Side-chain swaps in a minibinder against prefoldin subunit 1

The site on prefoldin subunit 1 from Sordariomycetes poses a mixed chemical problem. Its helices set charged side chains among leucines, while the neighbouring strands present aromatic rings and backbone groups able to form hydrogen bonds. Mutants of a 71-residue minibinder were ranked against this surface, each compared with the best design so far, called the template. All structures and binding outcomes were computed, and none was measured in an assay.

Target sequence: MSISNEALSKLIQEIELKSIQAQQQISMVRSQQASKQREMRLAELTRSEISSLPTETPVYEGLGKMFVLTPASDLNNKLGKQVKELGTDIENLGKRLHYLETTAKNSQSHIDQILKRGDA

Starting binder sequence: SALEELLAEILEIASEEPDSVEDARRVIREIVEAARERGVEVAAAHTTDEFLVILVRSKEGRAYFTQPVRQ

Computed backbone of the complex, before any changes:
Amino acid sequence: MSISNEALSKLIQEIELKSIQAQQQISMVRSQQASKQREMRLAELTRSEISSLPTETPVYEGLGKMFVLTPASDLNNKLGKQVKELGTDIENLGKRLHYLETTAKNSQSHIDQILKRGDA
Amino acid sequence: SALEELLAEILEIASEEPDSVEDARRVIREIVEAARERGVEVAAAHTTDEFLVILVRSKEGRAYFTQPVRQ
Repeated sequence: MSISNEALSKLIQEIELKSIQAQQQISMVRSQQASKQREMRLAELTRSEISSLPTETPVYEGLGKMFVLTPASDLNNKLGKQVKELGTDIENLGKRLHYLETTAKNSQSHIDQILKRGDA
Repeated sequence: SALEELLAEILEIASEEPDSVEDARRVIREIVEAARERGVEVAAAHTTDEFLVILVRSKEGRAYFTQPVRQ
């Protein structure tokens, strides 16, 4: 069984395009996850500082172009929800990343097998 | 009070959303210096590429400020 040089060249180009697209998707998901991790860490640090306050302690919260007094308990709850939501986002992005990496790795292995047979 | 003066200056320093991580770091540096000048403690000051967070405290109270970073 033989493949023409033109058909092989087109196959290689298609494979390379798909590989680039997969790496772009992986890079994007990794960037999104890293951003969520940094945001979660900042929220955790802030919540740790606020959590040491009595529940009724007013805290100046910057909202838009002004500061308003917000009870520490309200701010703590808001930050707690934010941390939980970011944690869920990070977990979901991790599942997407695992799927994309596994799919790309399996596709690359199949491509390598095709190219190996073509060389032989 | 020193805290109230700092809060007013924070609003002036951060009157526009920063449009890069580097711009957000400049905003944080200016706020930290403003807090130091007034004897107000900075308990947290961080940025990501999506937002910055500042928490200050003094005997007069605490203040929490966050602002999105554009991009």

In the first template, the binder's first helix lay against target Tyr60 and Phe67, and its third strand paired with the backbone of target Tyr60 and Gly62. Its other strands and a loop faced the target helix from Ser35 to Glu49.

Judged against the template, the F51L mutant's predicted hold on the target was neither firmer nor looser. Phe51, on the binder's second strand, had touched target Glu39 and Leu42, whereas leucine reached only Glu39. Binder Arg62 also gained a backbone hydrogen bond to target Pro58. The ring appeared dispensable, but the swap was not kept.

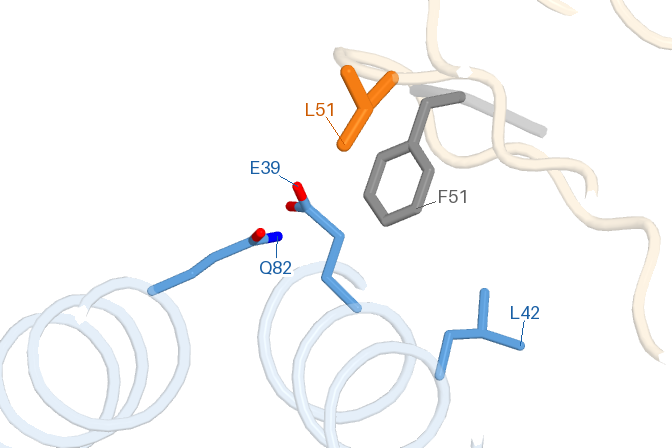
F51L near target Glu39 and Leu42, with the old side chain gray, the new one orange and target residues blue. Only one of the repeated predictions is pictured each time, with dashes for its possible hydrogen bonds; the discussion ignores those that don't recur across predictions.

With Y64K on the binder, computed affinity decreased relative to the template. Tyr64, on the third strand, had rested against target Thr46 and Leu75 while its backbone bonded to target Tyr60 and Gly62. The mutant could not be placed reliably. A charged lysine was probably ill suited to these largely nonpolar neighbours.

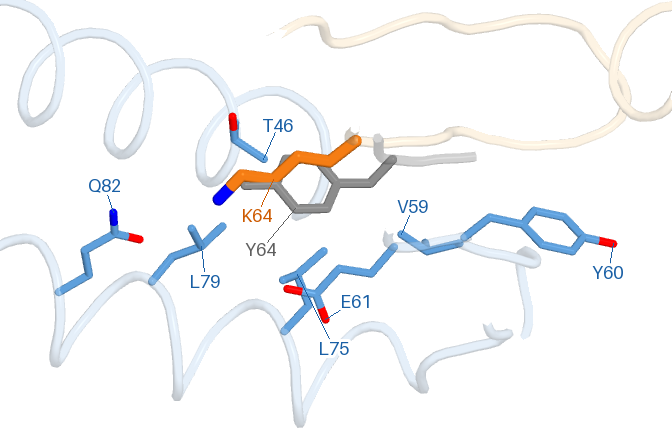
Y64K among target Thr46, Tyr60, Leu75 and Leu79.

The L3V mutant's modelled affinity was seemingly lower than the template's. Leu3, in the binder's first helix, had lain against target Tyr60. No dependable pose emerged, but valine is shorter and less favourable in helices, and either property could have contributed.

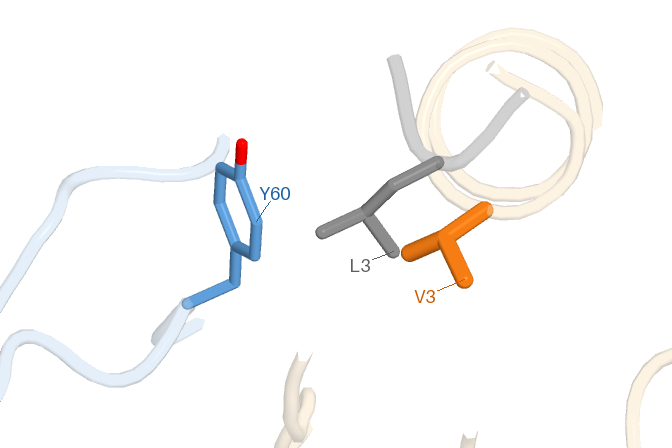
L3V beside target Tyr60.

R62W was expected to leave binding about as it was. On the binder's third strand, tryptophan met target Leu53 and Val59 as arginine had, and the backbone hydrogen bond to target Tyr60 remained. This suggested that the position did not need a positive charge. The template was unchanged.

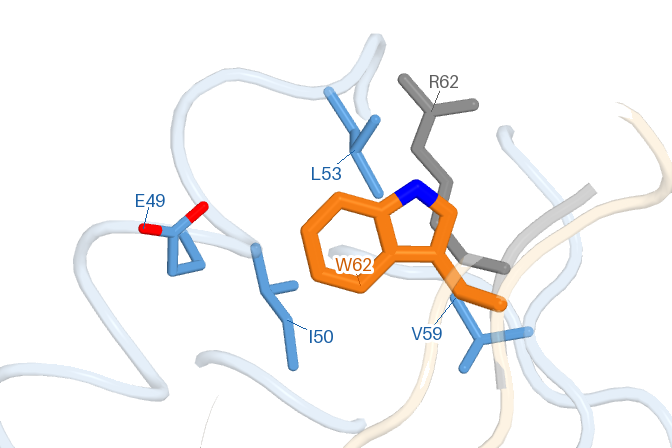
R62W near target Glu49, Leu53 and Val59.

Against the template, L11A/R57A/A63L was predicted to make a far poorer binder. Binder Leu11 had covered target Lys65, Met66 and Phe67, binder Arg57 had formed a salt bridge with target Glu49, and binder Ala63 had sat against target Tyr60. The mutant's placement was uncertain. Lost nonpolar surface, a lost charge pair and crowding at position 63 were all plausible causes, and they could not be separated.

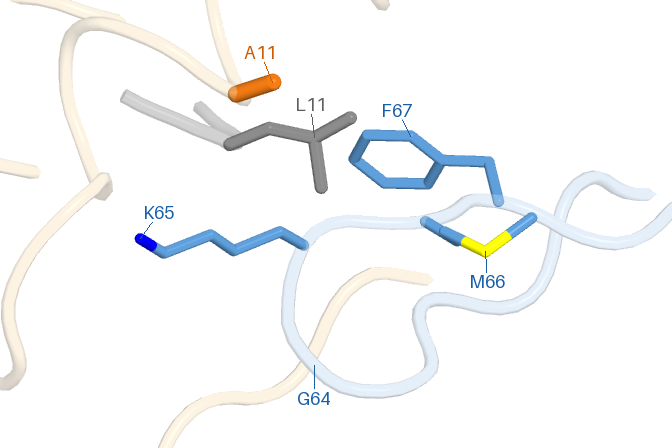
L11A beside target Lys65, Met66 and Phe67.

The predictions indicated that the L3G/T48S/E50D mutant might well bind far less tightly than the template. Binder Leu3 had contacted target Tyr60, Thr48 on the first strand had grazed target Arg38 and Leu42, and Glu50 in the loop had hydrogen-bonded to target Ser35. No trustworthy pose was obtained. Harm from glycine in the helix would agree with L3V, although the two shortened polar side chains may have shared the blame.

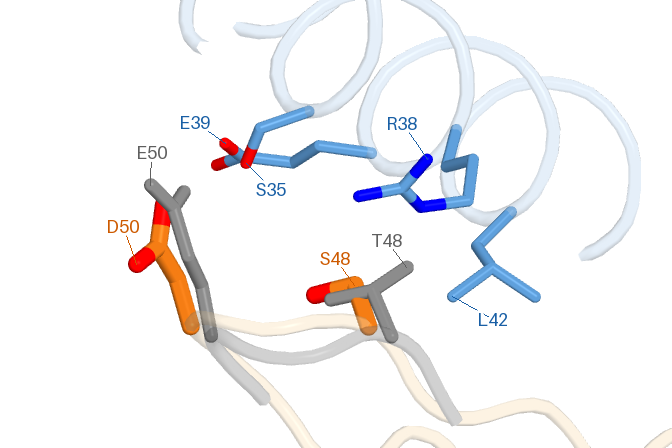
E50D and T48S, laid onto the earlier design's pose, near target Ser35, Arg38, Glu39 and Leu42.

Judged against the template, the E50F mutant's predicted hold was looser. The swap removed a negative charge from the binder loop near target Glu39, but also the group that had bonded to target Ser35. The bound arrangement was unresolved, so it could only be inferred that an aromatic ring suited this polar stretch poorly.

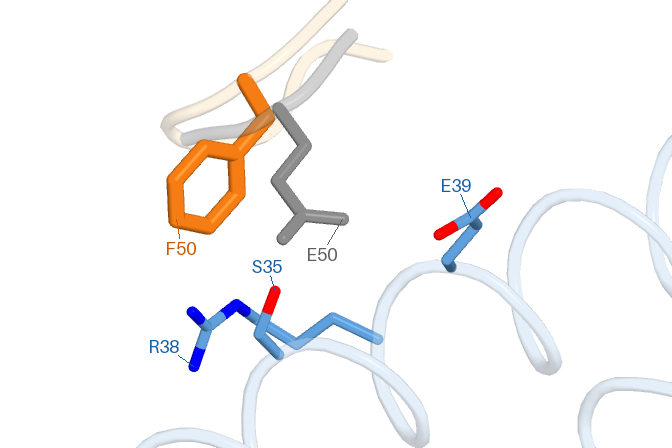
E50F near target Ser35, Arg38 and Glu39.

With L7I/L55F/Y64N on the binder, computed affinity fell far below the template's. Binder Leu7 had touched target Tyr60 and Phe67, binder Leu55 had leaned on target Glu49, and binder Tyr64 had reached target Thr46 and Leu75. The mutant gave no reliable complex. A penalty for polar asparagine would fit the Y64K result, but branching at position 7 or bulk at 55 could also have mattered.

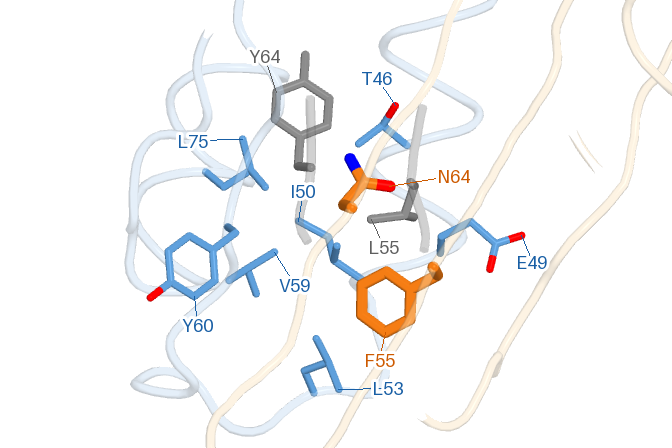
Y64N and L55F among target Thr46, Glu49, Tyr60 and Leu75.

Seemingly, the H46E mutant's modelled affinity was higher than the template's. On the binder's first strand, glutamate lay against target Leu42 just as histidine had. Elsewhere, binder Arg62 gained a backbone hydrogen bond to target Pro58, and binder Tyr64 reached target Leu79. The local contact did not explain the gain, which may have reflected a small shift in how the binder sat. This mutant became the template.

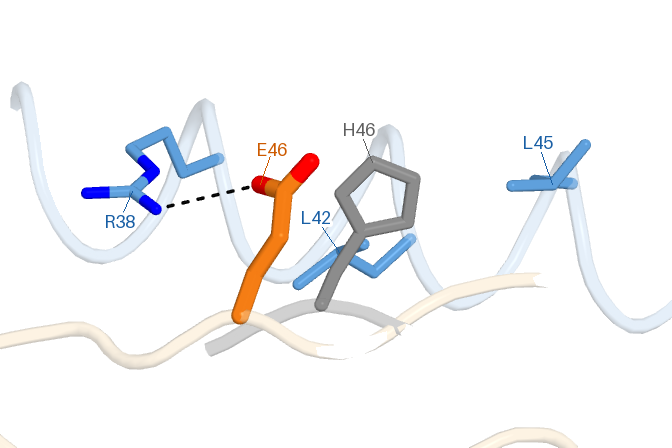
H46E near target Arg38, Leu42 and Leu45.

F65G was expected to weaken binding. Phe65, on the binder's third strand, had pressed against target Phe67, whereas glycine only brushed that residue and target Gly62. Losing the contact between the rings was a likely cause, and glycine may also have loosened the strand.

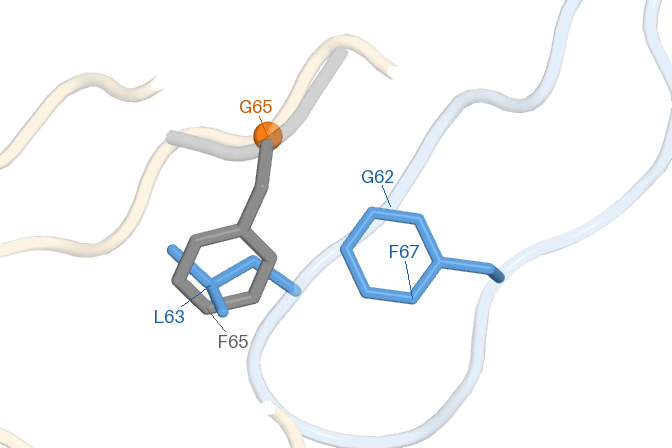
F65G beside target Gly62 and Phe67.

Against the template, F65Y was predicted to leave the binder essentially unchanged. Tyrosine preserved the contact with target Phe67 and also touched target Gly62. Together with the glycine result, this suggested that the ring mattered and the hydroxyl added little. Binder Phe65 was retained.

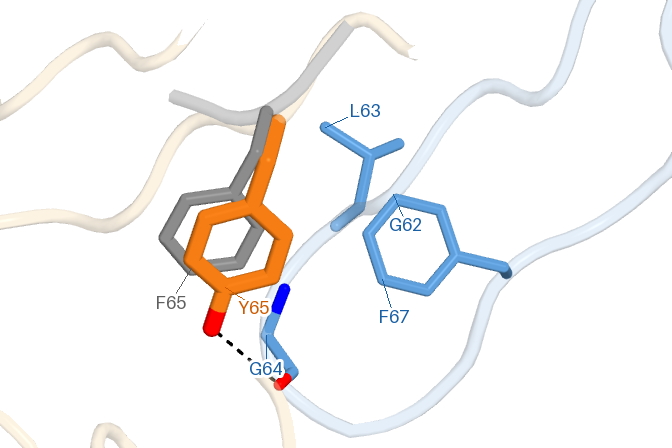
F65Y beside target Gly62, Gly64 and Phe67.

Taken alone, the R62L mutant might well bind more tightly than the template, according to the prediction. In this template, binder Arg62 had formed a salt bridge with target Glu49. Leucine replaced it with simple packing, while keeping the contact with target Leu53 and the backbone bonds to target Pro58 and Tyr60. Binder Ala43 and Thr48 also settled against target Glu49 and Arg38, respectively. Since tryptophan had brought no gain in an earlier template, a compact aliphatic shape probably counted for more than hydrophobicity alone. R62L was carried forward with H46E.

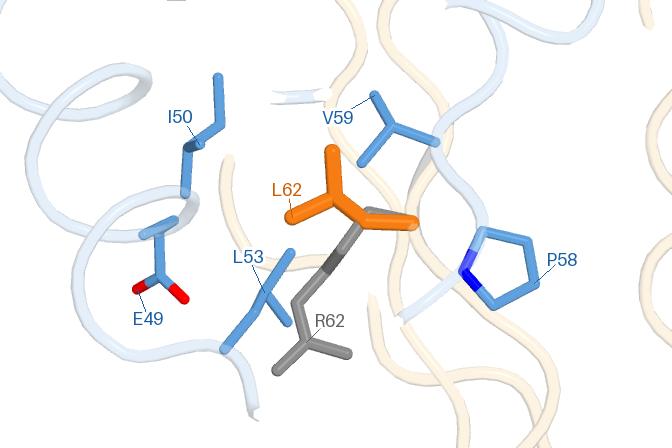
R62L among target Glu49, Leu53 and Pro58.

Judged against the new template, the E46M mutant's computed hold was about equally firm. Methionine kept the contact with target Leu42 and extended to target Arg38 and Glu39. Binder Ala44 and Arg57 gained packing, while binder Ala43 and Thr48 lost theirs. Because a neutral side chain did as well, the earlier benefit of glutamate was unlikely to rest on charge alone. Binder Glu46 stayed.

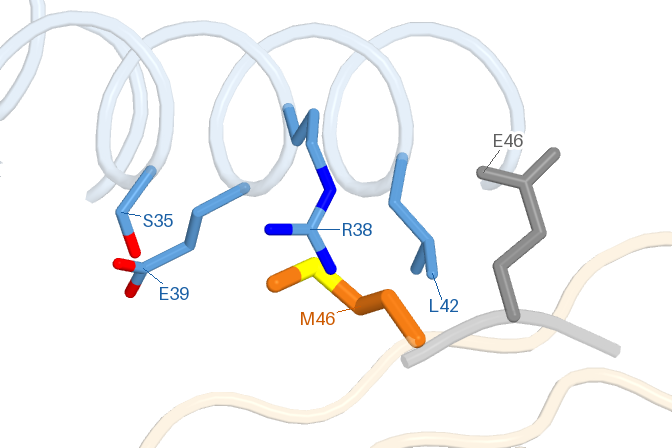
E46M near target Arg38, Glu39 and Leu42.

With A43V on the binder, predicted affinity roughly matched the template's. Both alanine and valine on the first strand touched target Glu49, and nothing changed elsewhere. The extra methyl groups apparently found nothing useful to cover, and the swap was not adopted.

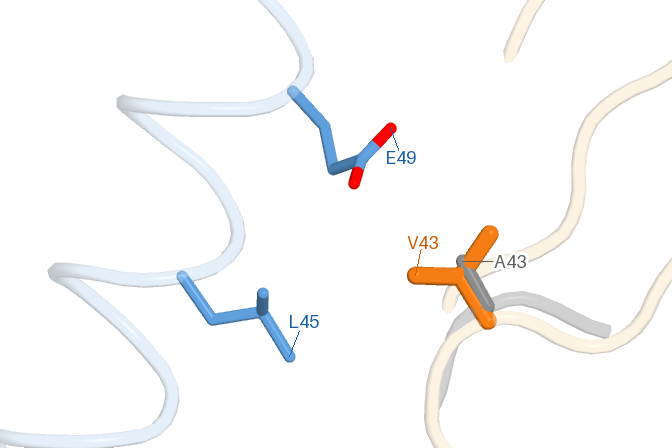
A43V beside target Leu45 and Glu49.

The A43W/F51R/A63W mutant's modelled affinity appeared lower than the template's. Binder Trp43 still met target Glu49, binder Arg51 formed a salt bridge with target Glu39, and binder Trp63 lay against target Tyr60 and Phe67, which alanine had only skimmed in this template. However, binder Leu3 and Leu7 lost contact with target Tyr60, and binder Ile10 with target Phe67. The large ring at position 63 may have displaced the binder's helix, although no single swap tested this.

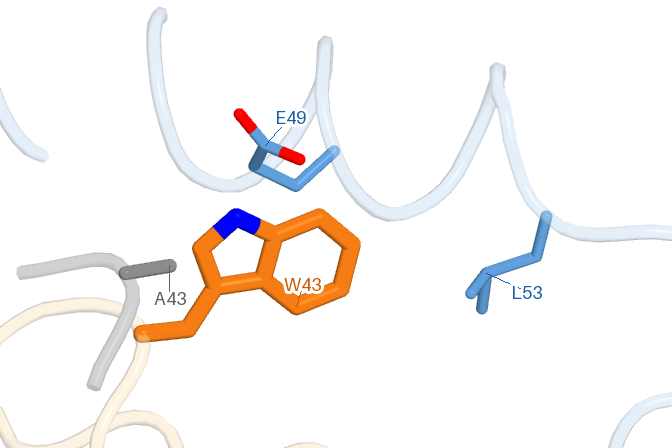
A43W near target Glu49 and Leu53.

T47V/V53G/Y64L was expected to improve binding. Binder Leu64 gave up tyrosine's contacts with target Thr46 and Leu75, kept target Leu79 and the backbone pairing, and reached target Leu42. Binder position 53 largely withdrew from that same leucine on becoming glycine, and position 47 remained marginal to target Arg38. Binder Glu46 moved from target Leu42 to Arg38, binder Thr48 gained a hydrogen bond to target Ser35, and binder Glu50 no longer sat near the like charge of target Glu39. Glycine may have made room for the new leucine to meet the target helix, but no swap could be credited individually. All three entered the template.

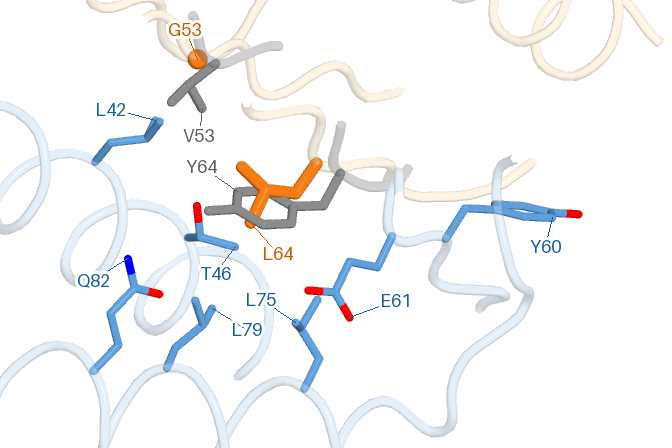
Y64L and V53G among target Leu42, Thr46, Leu75 and Leu79.

Against that template, T48H was predicted to give an equivalent binder. Histidine kept threonine's hydrogen bond to target Ser35 and contact with target Arg38, and spread to target Ser31 and Ala34. Binder Asp49 and Glu50 gained backbone hydrogen bonds to target Ser35, though Glu50 no longer packed against it. The added contacts brought no evident benefit, perhaps because polar groups there are served about as well by water. Binder Thr48 was kept.

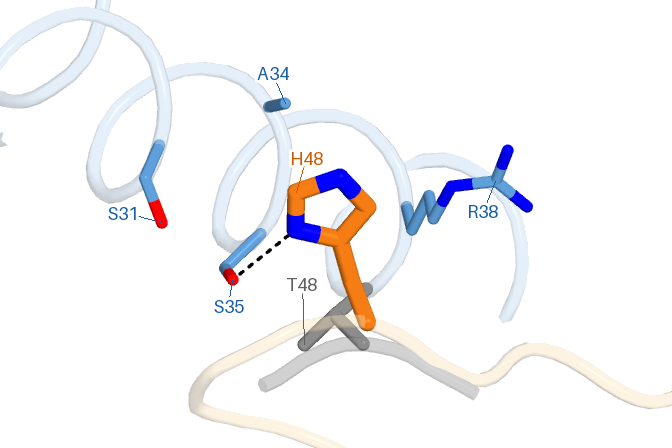
T48H near target Ser31, Ala34, Ser35 and Arg38.

The best design overall carried H46E/T47V/V53G/R62L/Y64L, and its predicted binding ranked far above that of the start. In its confidently modelled interface, binder Glu46 formed salt bridges with target Arg38 and Arg41, and binder Asp49 hydrogen-bonded to target Ser31.

Final binder sequence: SALEELLAEILEIASEEPDSVEDARRVIREIVEAARERGVEVAAAEVTDEFLGILVRSKEGLALFTQPVRQ

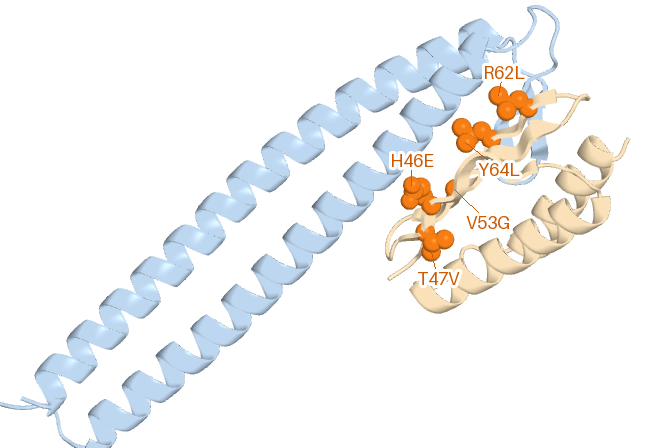
The whole final complex, with the target pale blue, the binder pale orange and side chains that differ from the start as orange spheres.

For this target, the predictions favoured a binder strand paired with the backbone of target Pro58, Tyr60 and Gly62. That strand did best with leucine at 62, an aromatic ring at 65 and leucine at 64, the last tested only alongside binder Val47 and Gly53. The favoured designs also kept the aliphatic binder residues Leu3, Leu7, Ile10 and Leu11 over target Tyr60 and Phe67. Along the target helix, they had glutamate or methionine at binder position 46, hydrogen-bonding side chains at 48 and 50, and binder Leu55 and Arg57 facing target Glu49.

The predictions disfavoured shortening binder Leu3, removing the side chain at 65, and placing lysine at 64 or phenylalanine at 50. Bulky residues at binder position 63 occurred only in poorer mutants, always with other swaps, so alanine remained the safer choice. Larger side chains at 43 or 48 offered no predicted advantage on their own.